# Mutating a minibinder against a phytoplasma DUF2963 protein

The target is a DUF2963 domain-containing protein from Candidatus Phytoplasma solani.

Target sequence: MQKAKEYQTTYYQPDGTTVDYITEFDPSTRKIVKATIFQQDGTTVDSISDFDPSTGEPVKTTTYQDDGTTVDFISDFDPSTGELVKTTFYQSDGTIFDIINF

Starting binder sequence: MLAQLARALRRAIRGGEPDTDEVRRFLVVIIHSLPENSEGRELRREVKDMIRQDVPAQISLSELAELYRRARRAQ

Folding the sequences together gives this model.
Amino acid sequence: MQKAKEYQTTYYQPDGTTVDYITEFDPSTRKIVKATIFQQDGTTVDSISDFDPSTGEPVKTTTYQDDGTTVDFISDFDPSTGELVKTTFYQSDGTIFDIINF
Amino acid sequence: MLAQLARALRRAIRGGEPDTDEVRRFLVVIIHSLPENSEGRELRREVKDMIRQDVPAQISLSELAELYRRARRAQ
Repeated sequence: MQKAKEYQTTYYQPDGTTVDYITEFDPSTRKIVKATIFQQDGTTVDSISDFDPSTGEPVKTTTYQDDGTTVDFISDFDPSTGELVKTTFYQSDGTIFDIINF
Repeated sequence: MLAQLARALRRAIRGGEPDTDEVRRFLVVIIHSLPENSEGRELRREVKDMIRQDVPAQISLSELAELYRRARRAQ
């Protein structure tokens, strides 16, 4: 289920009341610029994706651990193709433990 | 993303046994290729758990093929 605000749309889980994800749009291009995906509780963040405002293609996704605040990994995308180019995995203390190049 | 997903699968299986590093790449590509629907969210959670628990070291070719099919069906 969807409810719109100025330049923002909220999508709901099948129960119609628990937030699923929120999308935000660039006011001039009307293309998506951000998506916040929540965990099943509708309040704890699962991930945040950033998009190129001129093309709507993904640029970066930050994925969090179950607490919704500690970064688990960050994926970077090629804005011209939308393809994944790098993922950086973090330890809970914020230090990098691995980098995968694609 | 579907082309990248197919390439990642091919790389993961080309050696006859799954290559752990290539499997990890394939799993991350799955996470980012899935739509925001109930099947996509379910599979994404499963795959995130696989990555955290180092499942790629033991996964079979048939399991990889099934993950690919599930990812394609969710589209």

All structures and binding changes here are computed rather than measured, reflecting how each variant's interface is judged in prediction.

## Candidate 1

Q: In the starting design, which is the current lead, binder Ile51 on helix 3 rests against target Phe89. Is I51L predicted to be neutral for binding?

A: Yes, neutral, so the lead stays. Leu51 has no lasting target contact, suggesting that this touch on Phe89 contributes little.

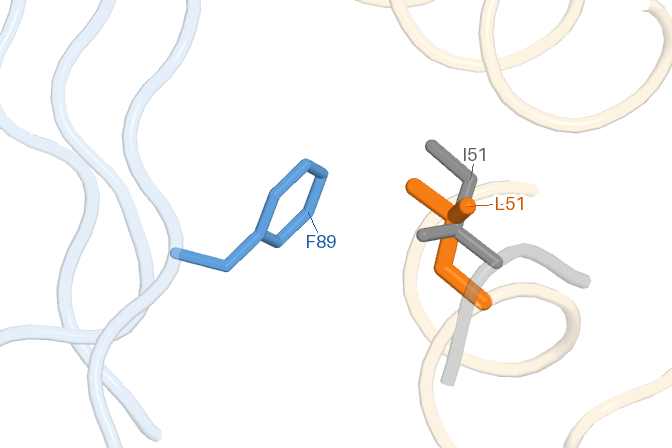
I51L beside target Phe89, with the old side chain gray, the new one orange and target residues blue. Dashes in these pictures mark polar contacts in a single prediction; the text goes by what most predictions agree on, which may be fewer bonds.

## Candidate 2

Q: Binder Arg45, on helix 3, has no regular target partner. Would R45Q make predicted binding any different from the current lead's?

A: No, essentially no different, and it is dropped. Gln45 also finds no partner. Binder Met1 and Val29 now reach target Leu84, without evident benefit.

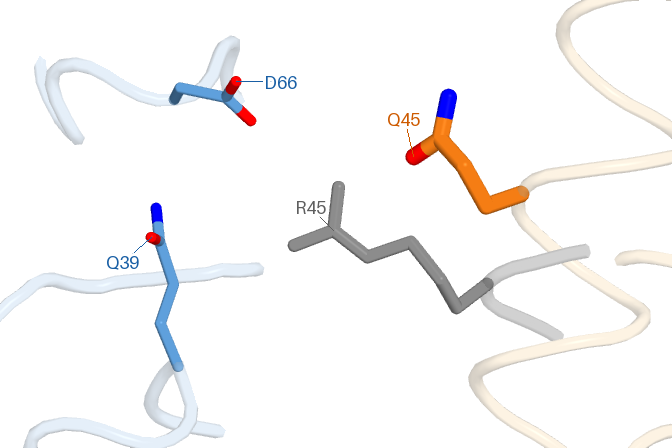
R45Q with target Gln39 and Asp66.

## Candidate 3

Q: Binder Arg7 (helix 1) forms a salt bridge with target Glu83, and binder Arg52 (helix 3) with target Asp66 and Asp72. Is the binder predicted to be worse after R7W and R52Q?

A: Yes, far worse, and both are dropped. The binder can no longer be placed reliably on the target. Lost charge pairing is a likely cause, though this candidate cannot separate the two mutations.

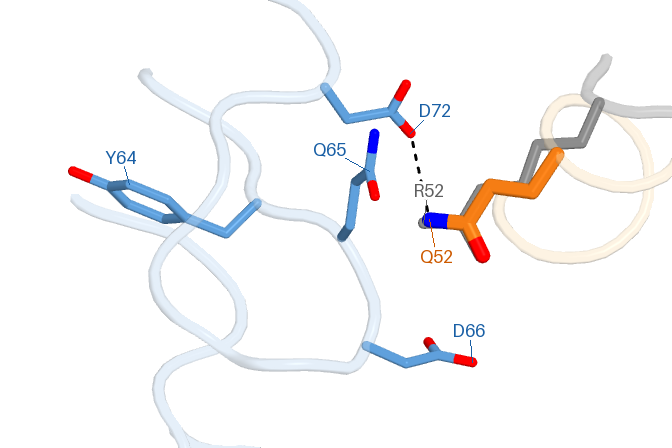
R52Q with target Tyr64, Gln65, Asp66 and Asp72.

## Candidate 4

Q: Binder Arg11, on helix 1, makes no lasting target contact. Is predicted binding gained or reduced with R11F?

A: Neither; it is about the same, and the lead stays. The new aromatic ring apparently finds no target surface to settle against.

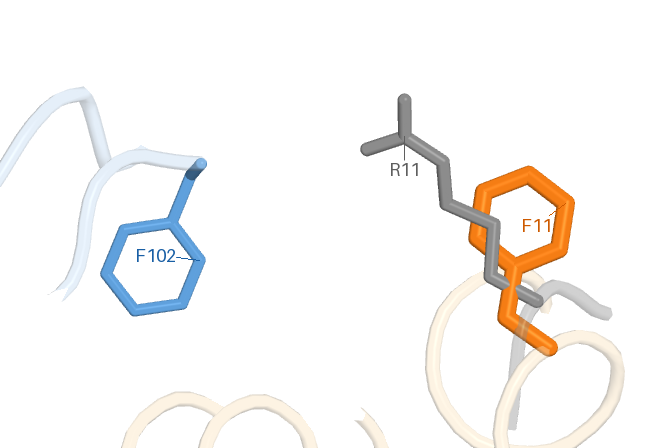
R11F with target Phe102.

## Candidate 5

Q: On helix 2, binder Arg25 lies against target Ile100 and Phe102 and hydrogen-bonds to the backbone of Asn101. Binder Val29 also touches Phe102. Are R25W and V29W together neutral for predicted binding?

A: No, they are highly detrimental and are discarded. No dependable binding arrangement emerges. Two bulky rings may crowd this end of the target, but neither can be blamed alone.

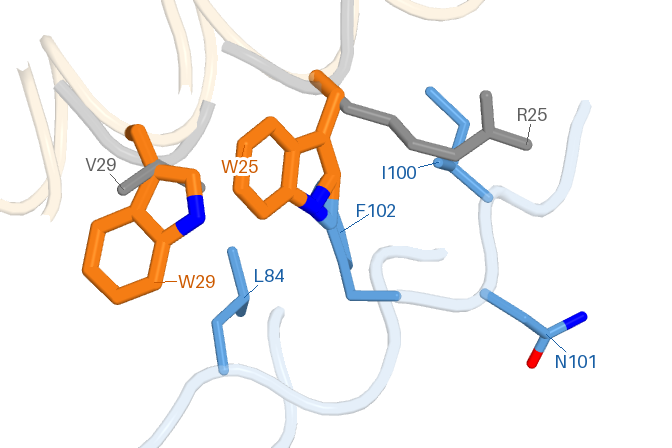
R25W and V29W with target Leu84, Ile100, Asn101 and Phe102.

## Candidate 6

Q: Binder Arg52 pairs with target Asp66 and Asp72. Would R52Q alone change how the binder is expected to bind?

A: Yes, it is predicted to bind far more weakly, so Arg52 stays. Its placement again becomes uncertain, this time without R7W. Neutral glutamine cannot form salt bridges, suggesting that these aspartates need a positive partner.

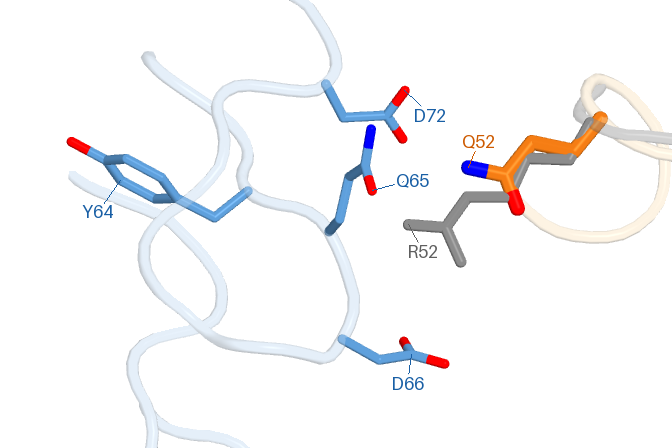
R52Q overlaid on the earlier design's pose, with target Tyr64, Gln65, Asp66 and Asp72.

## Candidate 7

Q: Binder Arg41, on helix 3, forms a salt bridge with target Asp20. Does R41M give a worse predicted binder than the current lead?

A: No, it fares about the same, and the lead stays. Met41 leans on target Ile37, while binder Arg44 gains a salt bridge to target Asp46 and a hydrogen bond to Ser47. These may offset the lost pairing.

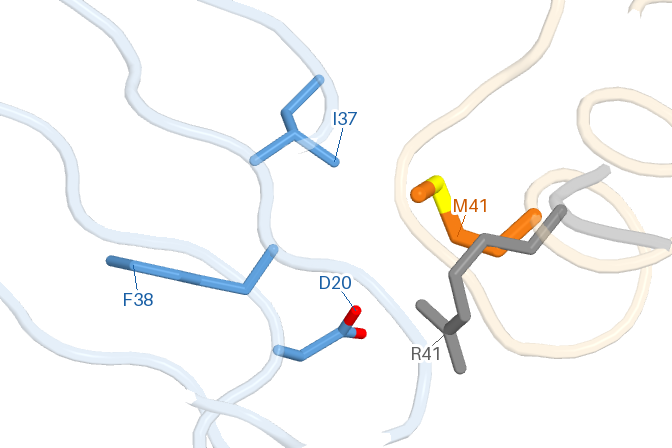
R41M with target Asp20, Ile37 and Phe38.

## Candidate 8

Q: Binder Arg24, on helix 2, pairs with target Asp98 and touches Ile100. Is modelled binding gained or reduced with R24K?

A: Gained, and this becomes the current lead. Lys24 keeps both contacts. Binder Lys48 switches its salt bridge from target Asp46 to Asp72, and binder Arg52 hydrogen-bonds to the backbone of target Tyr90, while binder Gln4 and Arg25 lose some packing. The shorter cation may let the binder settle differently, though the local contacts don't explain the gain.

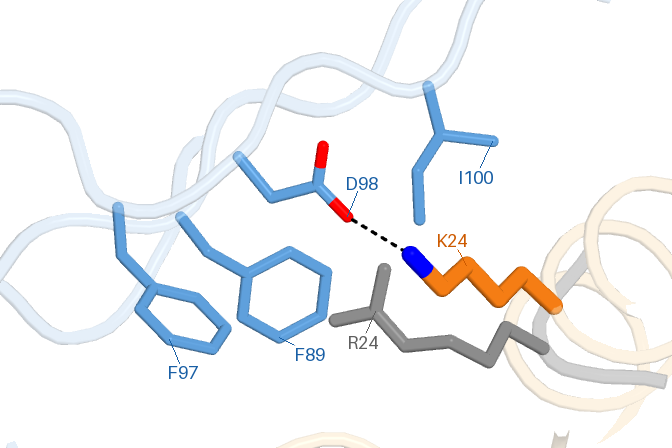
R24K with target Phe89, Asp98 and Ile100.

## Candidate 9

Q: Binder Asp21 (helix 2) has no regular target partner, while binder Glu36, in a loop, touches target Ile37 and lies near Asp20. Are D21E and E36I together predicted to be neutral?

A: No, they are greatly beneficial, and both enter the lead. Glu21 remains unengaged, but Ile36 nestles against target Tyr21 and Ile37. Binder Asn37 also reaches Tyr21, and the backbone of binder Ser38 hydrogen-bonds to target Asp20. Trading repulsion between acids for nonpolar packing plausibly helps, although neither mutation is tested alone.

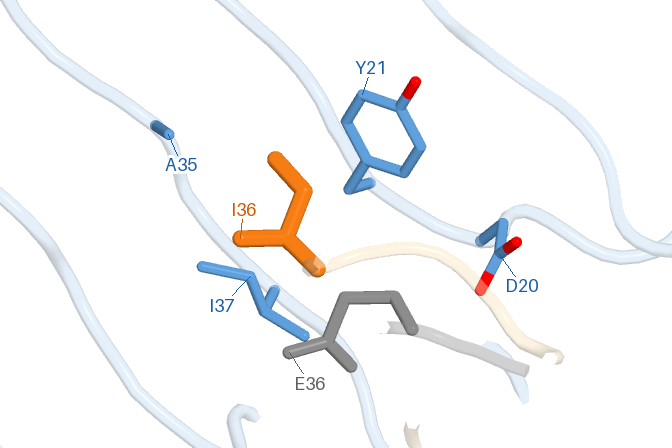
E36I with target Asp20, Tyr21 and Ile37.

## Candidate 10

Q: Binder Gln4, on helix 1, lies against target Glu83 and Leu84, hydrogen-bonding to the latter's backbone. Would Q4R alter predicted binding?

A: Yes, it weakens it, so Gln4 stays. Arg4 gains a salt bridge to Glu83 and a hydrogen bond to the backbone of target Thr81, but leaves Leu84. Binder Val29 also loses target Phe102. The new charge pair seems not to repay the lost fit.

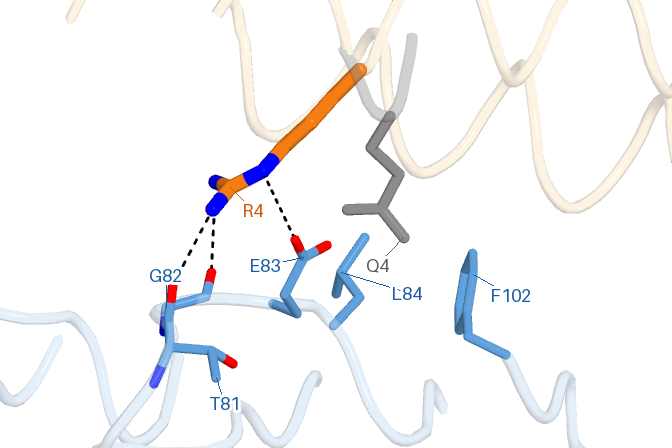
Q4R with target Thr81, Glu83 and Leu84.

## Candidate 11

Q: Binder Ala71, on helix 4, does not engage the target. Is the binder expected to be worse after A71V?

A: No, predicted binding is about the same, and the lead stays. Valine is presumably too distant to matter.

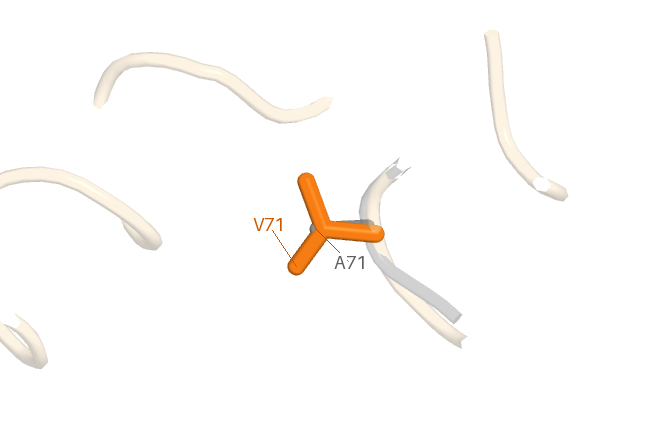
A71V, with no target residue near enough to draw.

## Candidate 12

Q: Binder Val28, on helix 2, sits among target Leu84, Thr87, Phe89 and Phe102. Is computed binding gained or reduced with V28I?

A: Gained, and Ile28 joins the lead. It keeps Thr87, Phe89 and Phe102 but gives up Leu84. With no new partner, the extra carbon may simply fill this largely nonpolar patch better.

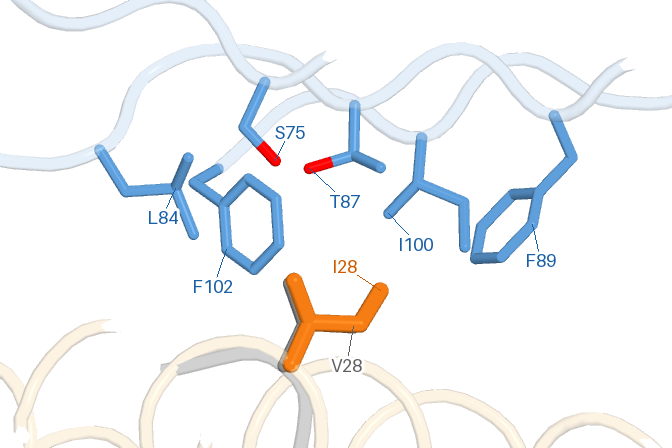
V28I with target Leu84, Thr87, Phe89 and Phe102.

## Candidate 13

Q: Binder Ile31 (helix 2) grazes target Phe73. Binder Arg41 pairs with target Asp20, hydrogen-bonds to the Phe38 backbone and lies along Gln39 and Gln40. Is predicted binding worse after I31T and R41K?

A: Yes, far worse, and both are dropped. Thr31 still grazes Phe73. Lys41 holds Asp20 and Phe38 but leaves both glutamines, and binder Asn37 and Ser38 lose their target contacts. A disturbed loop or a more polar helix 2 could be responsible; the effects are not separated.

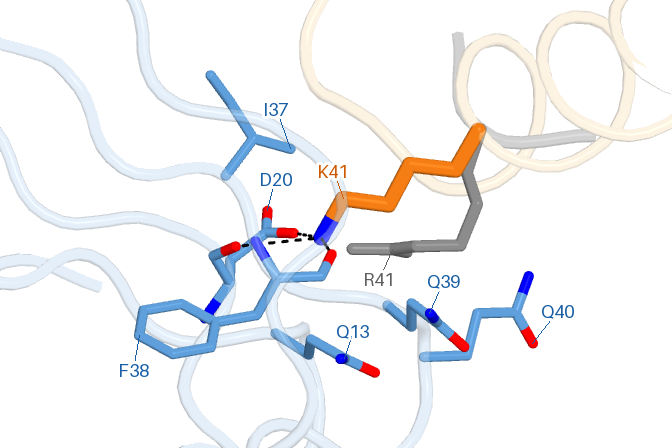
R41K with target Asp20, Phe38, Gln39 and Gln40.

## Candidate 14

Q: Binder Ala71 still lacks target contacts in the lead carrying Ile28. Would A71V change predicted binding here?

A: No, essentially not, and alanine stays. Val71 again touches nothing on the target.

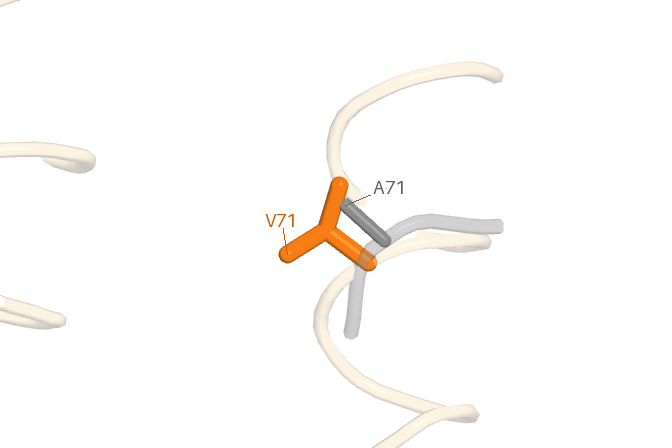
A71V, with no target residue close enough to show.

## Candidate 15

Q: Binder Ala12 (helix 1) has no lasting target contact, while binder Ile28 meets target Thr87, Phe89 and Phe102. Do A12I and I28V make a worse predicted binder?

A: Yes, worse, and neither is kept. Ile12 finds no partner, Val28 trades Phe89 for target Leu84, and binder Lys48 leaves target Phe73. Given candidate 12, the smaller side chain at 28 is the likelier cause.

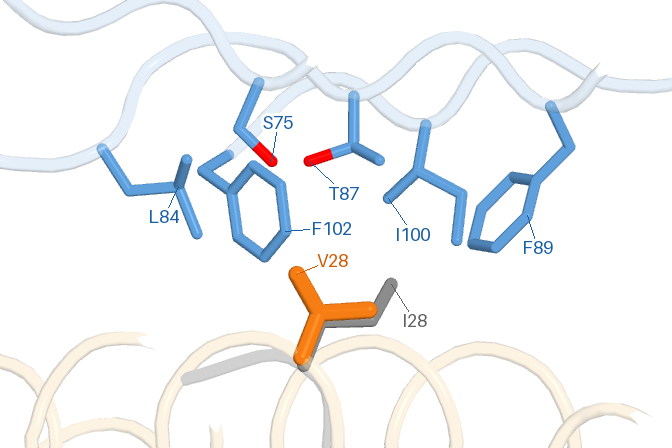
I28V with target Leu84, Thr87, Phe89 and Phe102.

## Candidate 16

Q: Binder Ile36 rests on target Tyr21 and Ile37. Is predicted binding gained or reduced with I36L?

A: Greatly reduced, so Ile36 stays. Leu36 touches the same pair, but binder Asn37, Ser38 and Arg41 lose contacts with target Tyr21, Asp20 and Gln40, respectively. Being nonpolar seems insufficient: isoleucine branches closer to the backbone, which may position the loop and its neighbours.

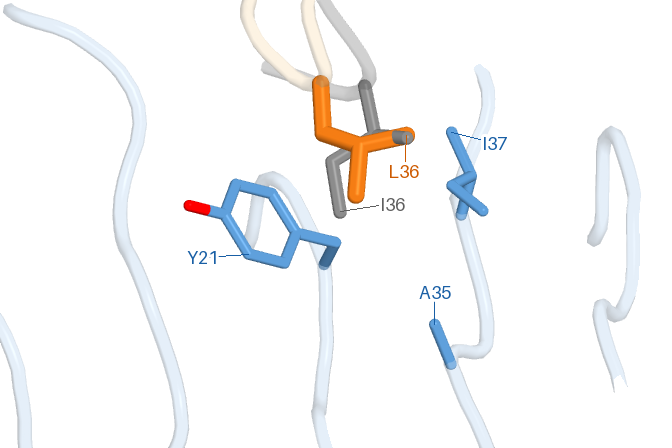
I36L with target Tyr21, Ala35 and Ile37.

## Candidate 17

Q: Binder Arg52 still bridges target Asp66 and Asp72. Is R52I neutral for modelled binding?

A: No, it is detrimental and is dropped. Ile52 makes no lasting target contact. As with glutamine, the missing positive charge is the probable reason.

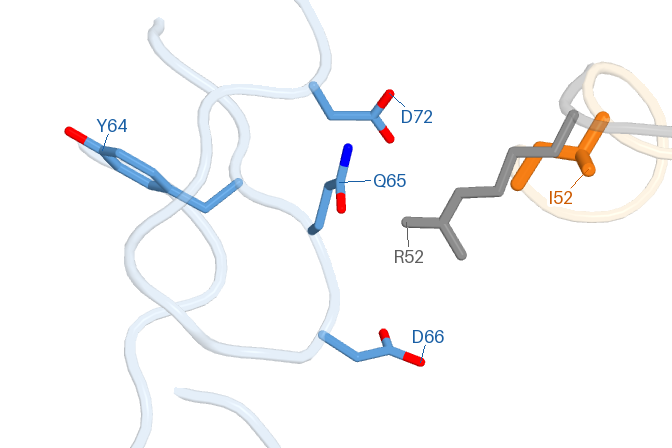
R52I with target Tyr64, Gln65, Asp66 and Asp72.

## What this target wants

The best design is candidate 12, which carries D21E, R24K, V28I and E36I and is predicted to bind far better than the start.

Final binder sequence: MLAQLARALRRAIRGGEPDTEEVKRFLIVIIHSLPINSEGRELRREVKDMIRQDVPAQISLSELAELYRRARRAQ

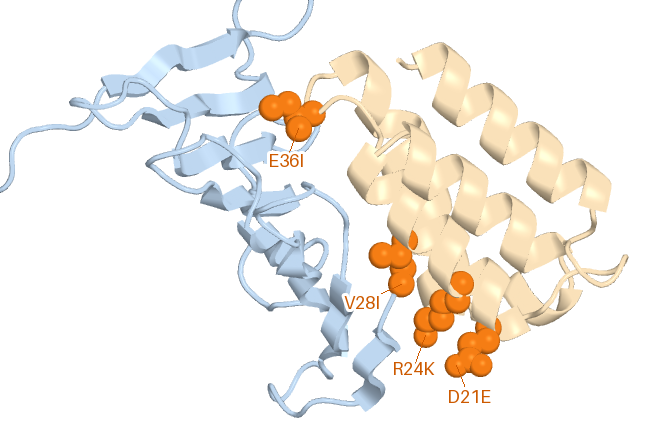
The final complex, with the target pale blue, the binder pale orange and the mutated side chains as orange spheres.

The predictions favor closely fitted nonpolar side chains on the target's strands. Binder position 28 prefers isoleucine to valine against target Thr87, Phe89 and Phe102. Position 36 prefers isoleucine to leucine against target Tyr21 and Ile37, and probably should not put an acid beside Asp20. Between them, binder His32 contacts target Thr61, Ser75, Phe77 and Leu84, though it is never varied.

They also favor particular polar partners: arginine at binder position 52 for target Asp66 and Asp72, lysine at 24 for target Asp98, and glutamine at 4 for the backbone of target Leu84. Binder Arg41 pairs with target Asp20, although methionine is tolerated in the starting design.

The predictions argue against removing the charge at 52, placing arginine at 4, putting tryptophans at both 25 and 29, or combining Thr31 with Lys41. The mutations tried at binder positions 11, 45, 51 and 71 make little predicted difference.